Researcher: The target is a GntR family transcriptional regulator from Bacillota (Tn916-like, CTn1-Orf5), possibly just one domain of it. Its largely helical site mixes greasy side chains with acids and lysines. How does a binder cover the former while satisfying the latter?

The target sequence is: MELYLNDVYPYAQQISNYIEREIFQQKLKTGQKLFSITNLANELNVSKHTIQLAYKILRSKGLIVKKGNEFFVTEDNCCIITKMKEETDLQIFKCLHELAEMGYSKEQVKTLILRKLETLKFPQ

The starting 75-residue minibinder is: RRRRGLKFRSEDEMLEYLADFAERINSSAFYYYELLYYRAKIGPEAFEEAKRIVREEAGEEALEALLDILEAASQ

A model of the two together, with the target as the first chain:
Amino acid sequence: MELYLNDVYPYAQQISNYIEREIFQQKLKTGQKLFSITNLANELNVSKHTIQLAYKILRSKGLIVKKGNEFFVTEDNCCIITKMKEETDLQIFKCLHELAEMGYSKEQVKTLILRKLETLKFPQ
Amino acid sequence: RRRRGLKFRSEDEMLEYLADFAERINSSAFYYYELLYYRAKIGPEAFEEAKRIVREEAGEEALEALLDILEAASQ
């Protein structure tokens, strides 16, 4: 797990965001078993309460399910797609808002984004 | 606001409250909360549009609950 926690945001939020992105990328596949709360807390050197909250956030979004004492990525692909769309919308909005706050016009933002798209490498 | 008892001691407490709400009422609650939060920072017109979107997609009860959470979180 390649997660480096910072002090700017709640740890539970950072952990849930990281796992959520691994689900979107299919690095964690549908139905895949997650680390136990204890094992992940030890892996990240955080409290069990922090992992419990991170898993609670993921479960409340429908991205993971609890089966007994174990946690799994949901089998509901439609839910994963919906949550990915929601996060994509927020990321685009935050980016555009920050650029607008820097003083760029709509046309300048369009130009900047198109030029970046020409040079950025995206997954095939 | 009439919900004077809703207060959060930490961001973790707010996140847990929002997760409980999402589980019981609407699994998109985190998305709607973020939408309201960031649109409010832009200005009153953007905030009114965000409230309209949440009202249409999640209902009036969900909007009112999310606004209470947002107000409590800003303290």
């Amino acid at each position: 797990m390649e997660l480096y926690l910072n002090d700017v945001y709640p740890y539970a939020q950072q952990i849930s965001n990281y796992i959520e992105r691994e689900i979107f990328q299919q690095k964690l596949k549908t139905g895949q078993k997650l680390f136990s709360i204890t094992n992940l807390a030890n892996e990240l050197n955080v409290s069990k309460h922090t992992i419990q909250l991170a898993y609670k956030i993921l479960r409340s979004k429908g991205l993971i399910v609890k089966k007994g004492n174990e946690f799994f990525v949901t089998e509901d692909n439609c839910c994963i797609i919906t949550k990915m769309k929601e996060e994509t919308d927020l990321q685009i909005f935050k980016c555009l808002h920050e650029l607008a706050e820097m003083g760029y016009s709509k046309e300048q933002v369009k130009t900047l984004i198109l030029r970046k798209l020409e040079t950025l490498k995206f997954p095939q | 606001r009439r919900r004077r008892g809703l207060k959060f001691r930490s961001e973790d407490e707010m996140l847990e409250y929002l997760a409980d709400f999402a589980e019981r009422i609407n699994s998109s609650a985190f998305y709607y909360y973020e939408l309201l939060y960031y649109r409010a920072k832009i200005g009153p017109e953007a905030f009114e549009e965000a409230k309209r979107i949440v009202r249409e997609e999640a209902g009036e009860e969900a909007l009112e609950a999310l606004l209470d959470i947002l107000e409590a979180a800003s303290q």

Modeller: The binder's first helix lies along target Pro10, Leu53, Lys56, Ile57 and Ser60. A loop reaches Lys83 and Glu86, and the second helix runs from Ile57 and Lys61 past Leu90 to Phe93 and His97. All structures and outcomes here are computed, with binding predicted from a model's interface score rather than measured. Each candidate is compared with the reference, the best design so far.

Researcher: What does Ser28Arg do in the binder's loop?

Modeller: It is predicted to leave binding about the same. Serine hydrogen-bonds to target Lys83 and Glu86. Arginine packs against Glu86 and forms a salt bridge with it, but both it and binder Ser27 lose their bonds to Lys83. Gain and loss may cancel, and the reference stays.

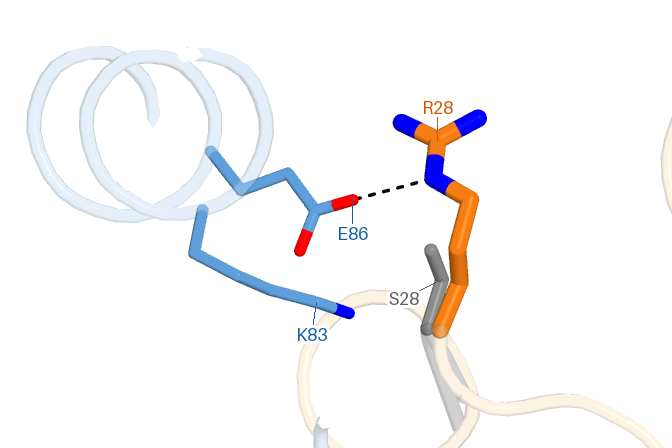
Ser28Arg beside target Lys83 and Glu86, with the old side chain gray, the new one orange and target residues blue. These views use one predicted model apiece and draw its polar contacts as dashes; a bond that most other predictions lack is treated as absent in the text.

Researcher: And Glu34Arg, in the second helix?

Modeller: That candidate is a far poorer predicted binder. Glutamate rests against target Leu90, whereas with arginine the model cannot place the binder reliably. Reversing the charge near target Lys94 could be unfavorable, though that is an inference.

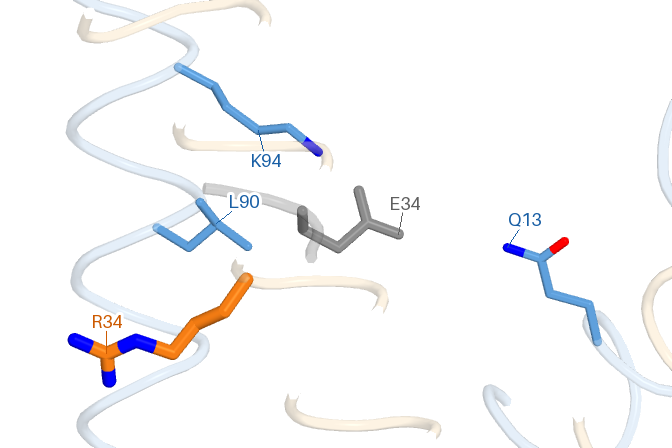
Glu34Arg with target Gln13, Leu90 and Lys94.

Researcher: What about a small, neutral residue there, Glu34Ala?

Modeller: It is predicted to impair binding severely. The arrangement with Glu34 against target Leu90 again gives way to an uncertain one. Alanine adds neither bulk nor positive charge, so losing glutamate itself seems costly.

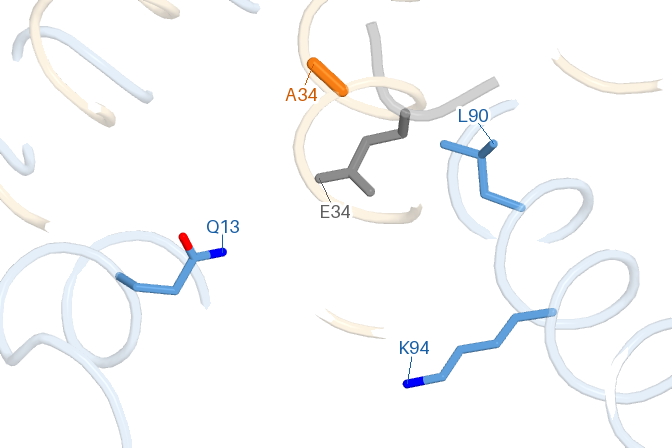
Glu34Ala with target Gln13, Leu90 and Lys94.

Researcher: How does Tyr31Gln fare, in the same helix?

Modeller: It is far inferior by the score. Tyrosine lies against target Glu86, Asp89 and Leu90 and hydrogen-bonds to Asp89. Glutamine keeps only the Glu86 contact. Although it can form hydrogen bonds, it probably lacks the reach and broad ring needed here.

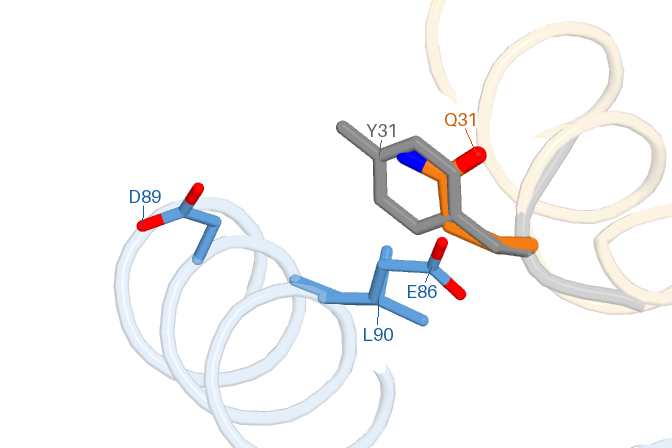
Tyr31Gln with target Glu86, Asp89 and Leu90.

Researcher: Suppose position 34 becomes hydrophobic, with Glu34Leu?

Modeller: We expect a much weaker binder. Leucine might seem a natural partner for target Leu90, which glutamate touches, yet no dependable complex emerges. A greasy side chain apparently cannot replace the acid.

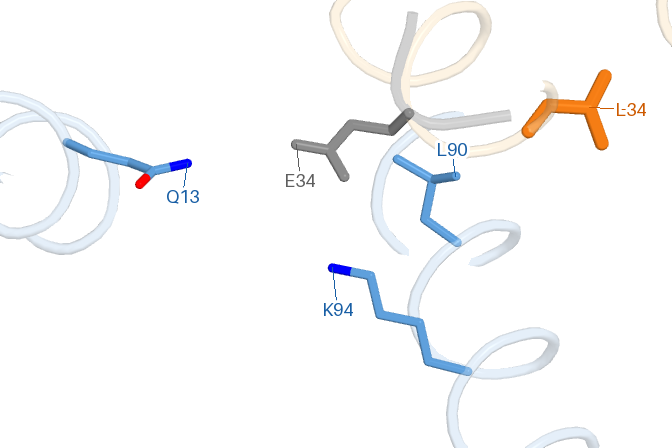
Glu34Leu laid onto the reference pose, with target Gln13, Leu90 and Lys94.

Researcher: What happens with Ala19Gln, in the first helix?

Modeller: This change is predicted to impair binding greatly. Alanine's methyl sits against target Lys56 and Ile57, and with glutamine the docking becomes uncertain. The helix probably approaches too closely to accommodate a longer, polar side chain.

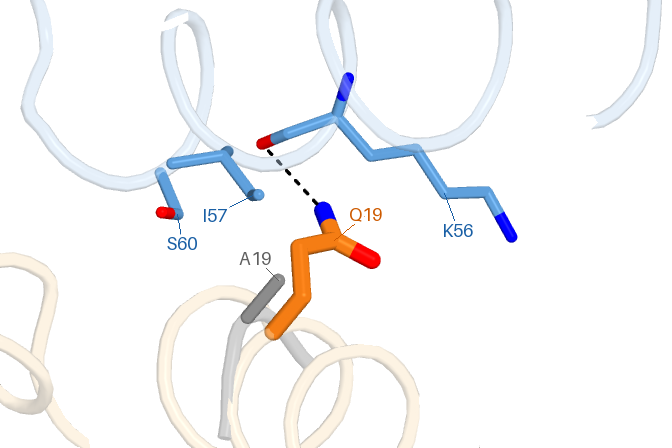
Ala19Gln with target Lys56, Ile57 and Ser60.

Researcher: And one turn along, Ala22Met?

Modeller: It makes a much poorer predicted binder. Alanine touches target Ser60, and methionine extends to Lys61 as well. However, binder Ser27 loses its contact with Lys61 and its hydrogen bond to Lys83, suggesting that the added bulk displaces the loop.

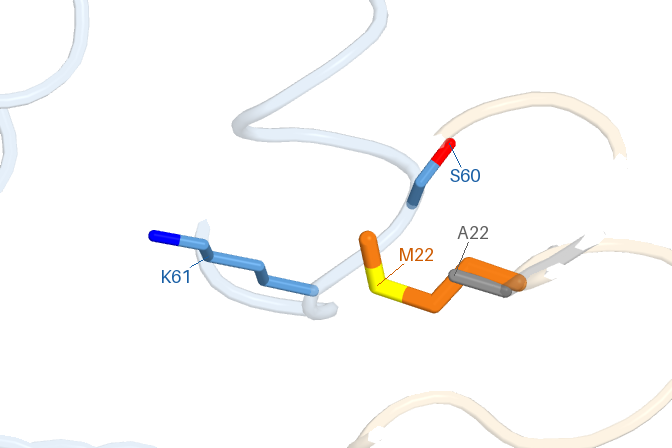
Ala22Met with target Ser60 and Lys61.

Researcher: How does an aromatic ring do, in Glu34Phe?

Modeller: By the score, it is far inferior. Where glutamate gives a defined complex touching target Leu90, phenylalanine leaves the binder's placement unresolved. More nonpolar surface does not appear to compensate for the missing carboxylate.

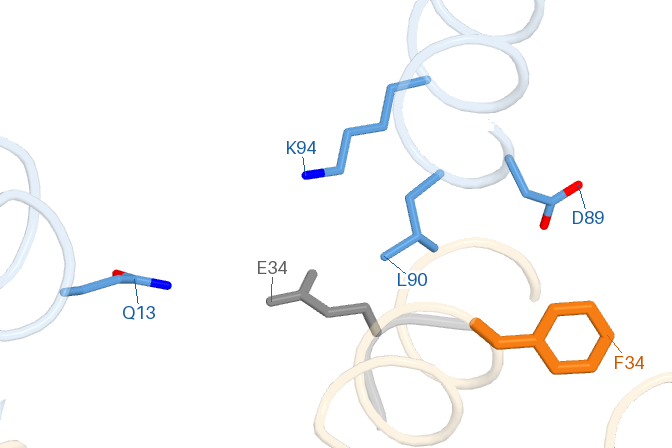
Glu34Phe laid onto the reference pose, with target Gln13, Asp89, Leu90 and Lys94.

Researcher: What of Asp12Leu, early in the first helix?

Modeller: Predicted binding is essentially unchanged. Aspartate touches target Leu53, while leucine meets Pro10 instead, and binder Glu16 stops packing against Lys56. This looks like an even trade, and the change is not kept.

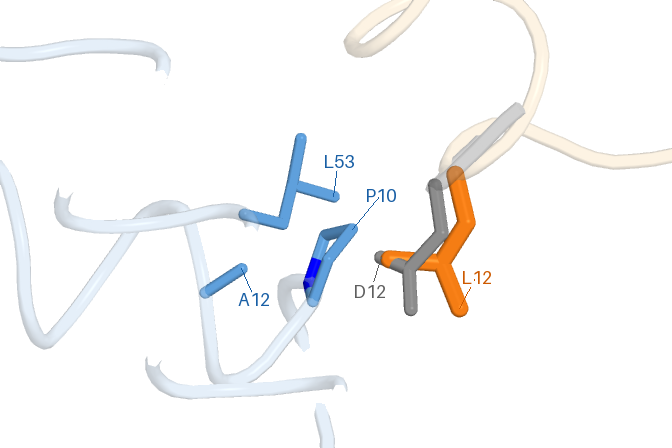
Asp12Leu with target Pro10, Ala12 and Leu53.

Researcher: And Glu34Lys?

Modeller: This candidate is expected to be a far weaker binder. Lysine has a carbon chain that might lie on target Leu90 as glutamate's does, but the model finds no trustworthy arrangement. Every replacement removes the negative charge, which may complement nearby target Lys94. No salt bridge is predicted there, however, so the contacts do not fully explain this sensitivity.

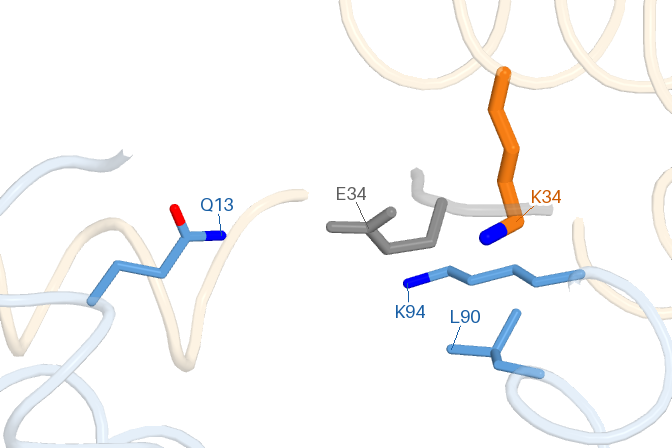
Glu34Lys laid onto the reference pose, with target Gln13, Leu90 and Lys94.

Researcher: What does Leu15Trp do in the first helix?

Modeller: It is predicted to impair binding. Leucine nestles against target Pro10 and Ile57. Tryptophan leaves both for Gln13, and binder Ser28 loses its hydrogen bond to Lys83. The large ring probably fits this hydrophobic patch less well.

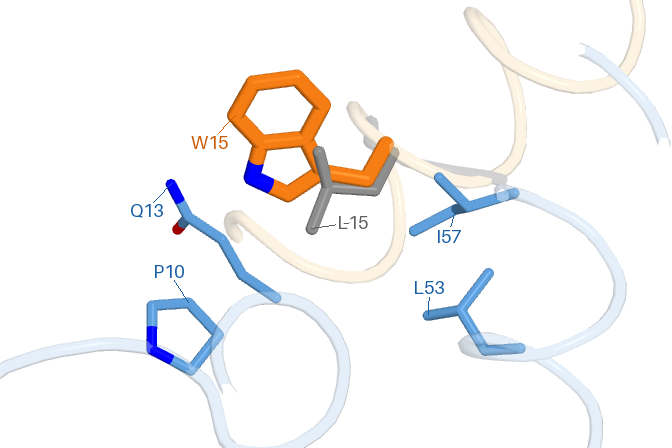
Leu15Trp with target Pro10, Gln13, Leu53 and Ile57.

Researcher: And Ala19Pro?

Modeller: That is a far poorer predicted binder. Alanine's fit against target Lys56 and Ile57 is replaced by no reliable docking. Proline lacks a backbone amide hydrogen and may distort the helix. Like glutamine, it is also larger than alanine, in what seems a tight space.

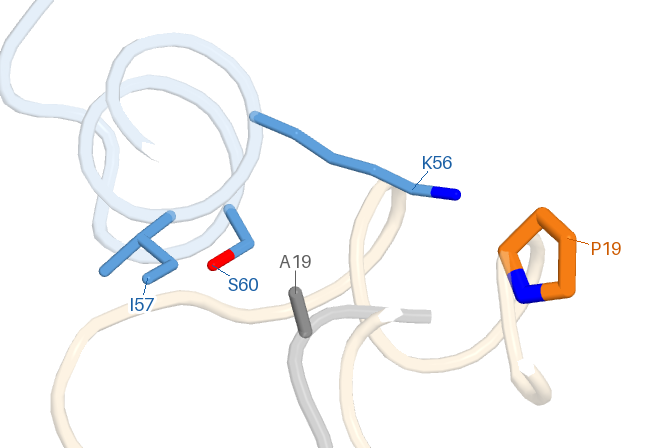
Ala19Pro laid onto the reference pose, with target Lys56, Ile57 and Ser60.

Researcher: How about Glu11Arg, near the start of that helix?

Modeller: It is predicted to improve binding. Arginine retains glutamate's contact with target Pro10 and adds a hydrogen bond to the backbone of Val8. Its long side chain can donate to a backbone carbonyl, as glutamate cannot, which may account for the gain. This candidate becomes the reference.

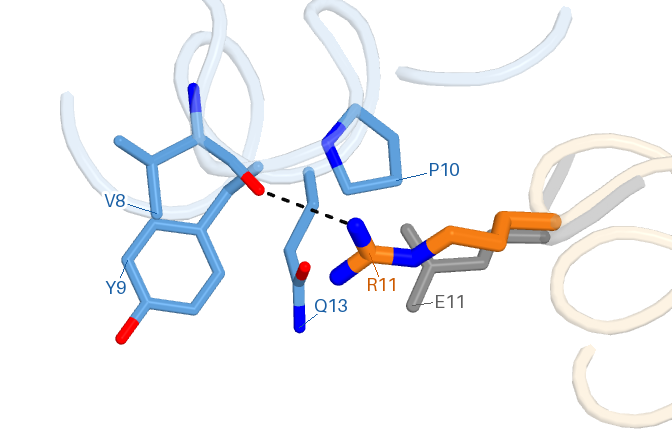
Glu11Arg with target Val8, Tyr9, Pro10 and Gln13.

Researcher: With Arg11 in place, what does Phe30Leu do in the second helix?

Modeller: It is expected to be a much weaker binder. Phenylalanine spans target Ile57 and Lys61, but leucine reaches only Lys61. Binder Leu15 also loses Ile57, and Arg11 loses its bond to Val8. Binder Glu23 gains a salt bridge to target Arg59, apparently too little to offset the loosened hydrophobic packing.

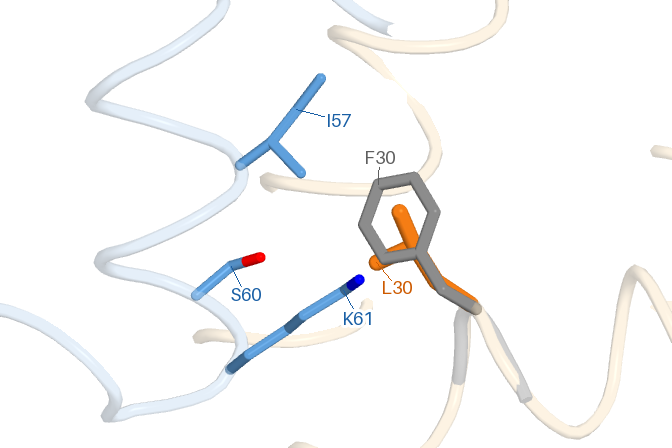
Phe30Leu with target Ile57, Ser60 and Lys61.

Researcher: And Ile42Thr, farther along that helix?

Modeller: It is about level with the reference by the score. Isoleucine lies against target Phe93 and His97, and threonine exchanges that packing for a hydrogen bond to His97. Either chemistry seems acceptable, so Ile42 stays.

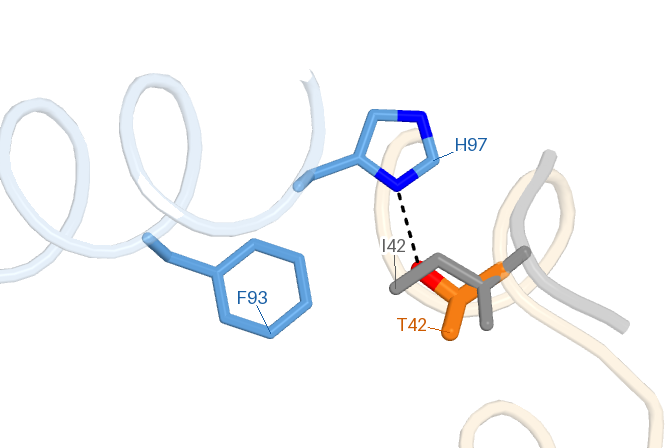
Ile42Thr with target Phe93 and His97.

Researcher: What about adding a hydroxyl, with Phe30Tyr?

Modeller: The result is a poorer predicted binder. Tyrosine keeps the contacts with target Ile57 and Lys61 and adds a hydrogen bond to Ser60, while the salt bridge from binder Glu23 to Arg59 appears again. These contacts do not explain the decline. Perhaps the hydroxyl is costly to bury or shifts the fit.

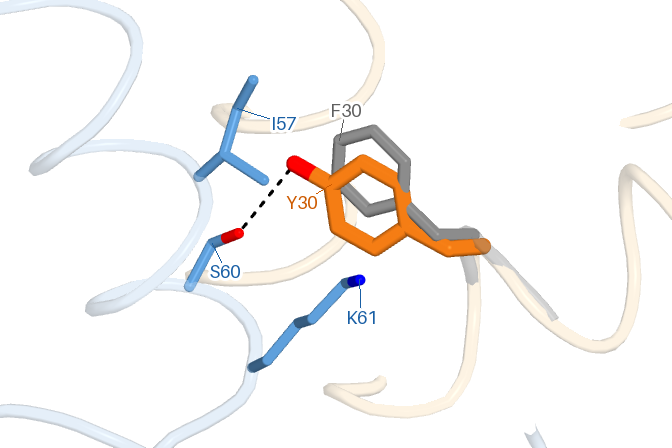
Phe30Tyr with target Ile57, Ser60 and Lys61.

Researcher: How does Leu35Met fare, in the second helix?

Modeller: It is superior by the score and becomes the reference. Leucine only grazes target Leu90, and methionine brushes both Asp89 and Leu90, while binder Arg11 loses its bond to Val8. A flexible side chain may settle more easily here, but such light contacts leave the gain largely unexplained.

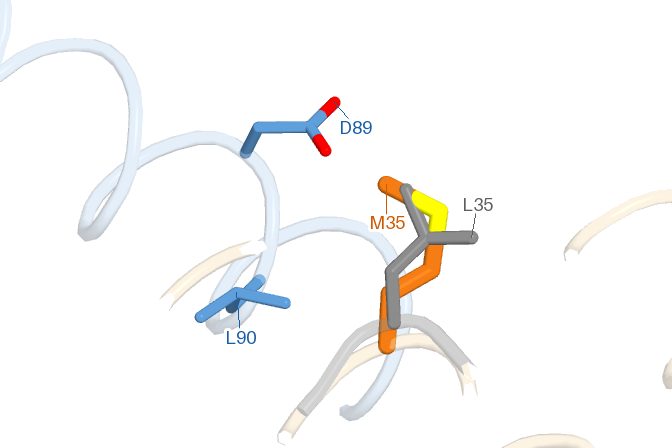
Leu35Met with target Asp89 and Leu90.

Researcher: Which design is best overall?

Modeller: The one carrying Glu11Arg and Leu35Met. It is a far better predicted binder than the start, and its interface is modelled with confidence.

Its sequence is: RRRRGLKFRSRDEMLEYLADFAERINSSAFYYYEMLYYRAKIGPEAFEEAKRIVREEAGEEALEALLDILEAASQ

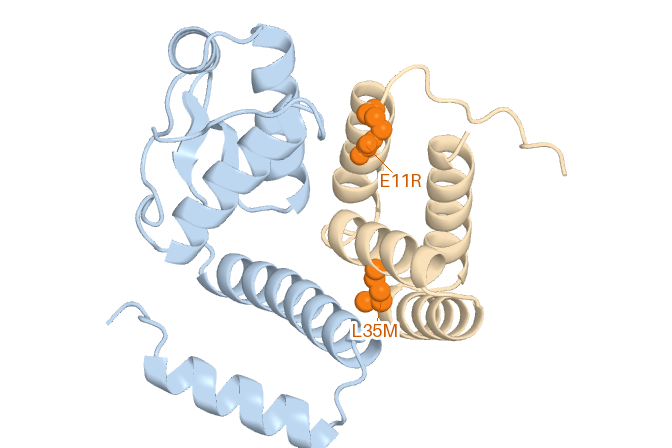
The whole final complex, with the target pale blue, the binder pale orange and side chains that differ from the start as orange spheres.

Researcher: So what does this target want from a binder?

Modeller: The predictions favor covering target Ile57 with binder Leu15, Ala19 and Phe30: a medium aliphatic side chain, a very small one and a plain aromatic ring. Binder position 22 also does best small, beside target Ser60. At target Asp89 and Leu90, they favor Tyr31's ring and hydroxyl, with glutamate at binder position 34 and methionine at 35. Arginine is preferred at binder position 11, beside target Pro10, although its backbone bond does not persist.

Binder Glu16 and Asp20 pair with target Lys56, and Tyr38 and Arg39 cover Phe93, but their importance is untested. Binder positions 12, 28 and 42 each tolerate the alternative tried.

The predictions argue against enlarging binder residues 15, 19 or 22, replacing Phe30 or Tyr31, or removing the acid at 34. They also caution against valuing a new hydrogen bond or salt bridge without checking what packing is lost around it.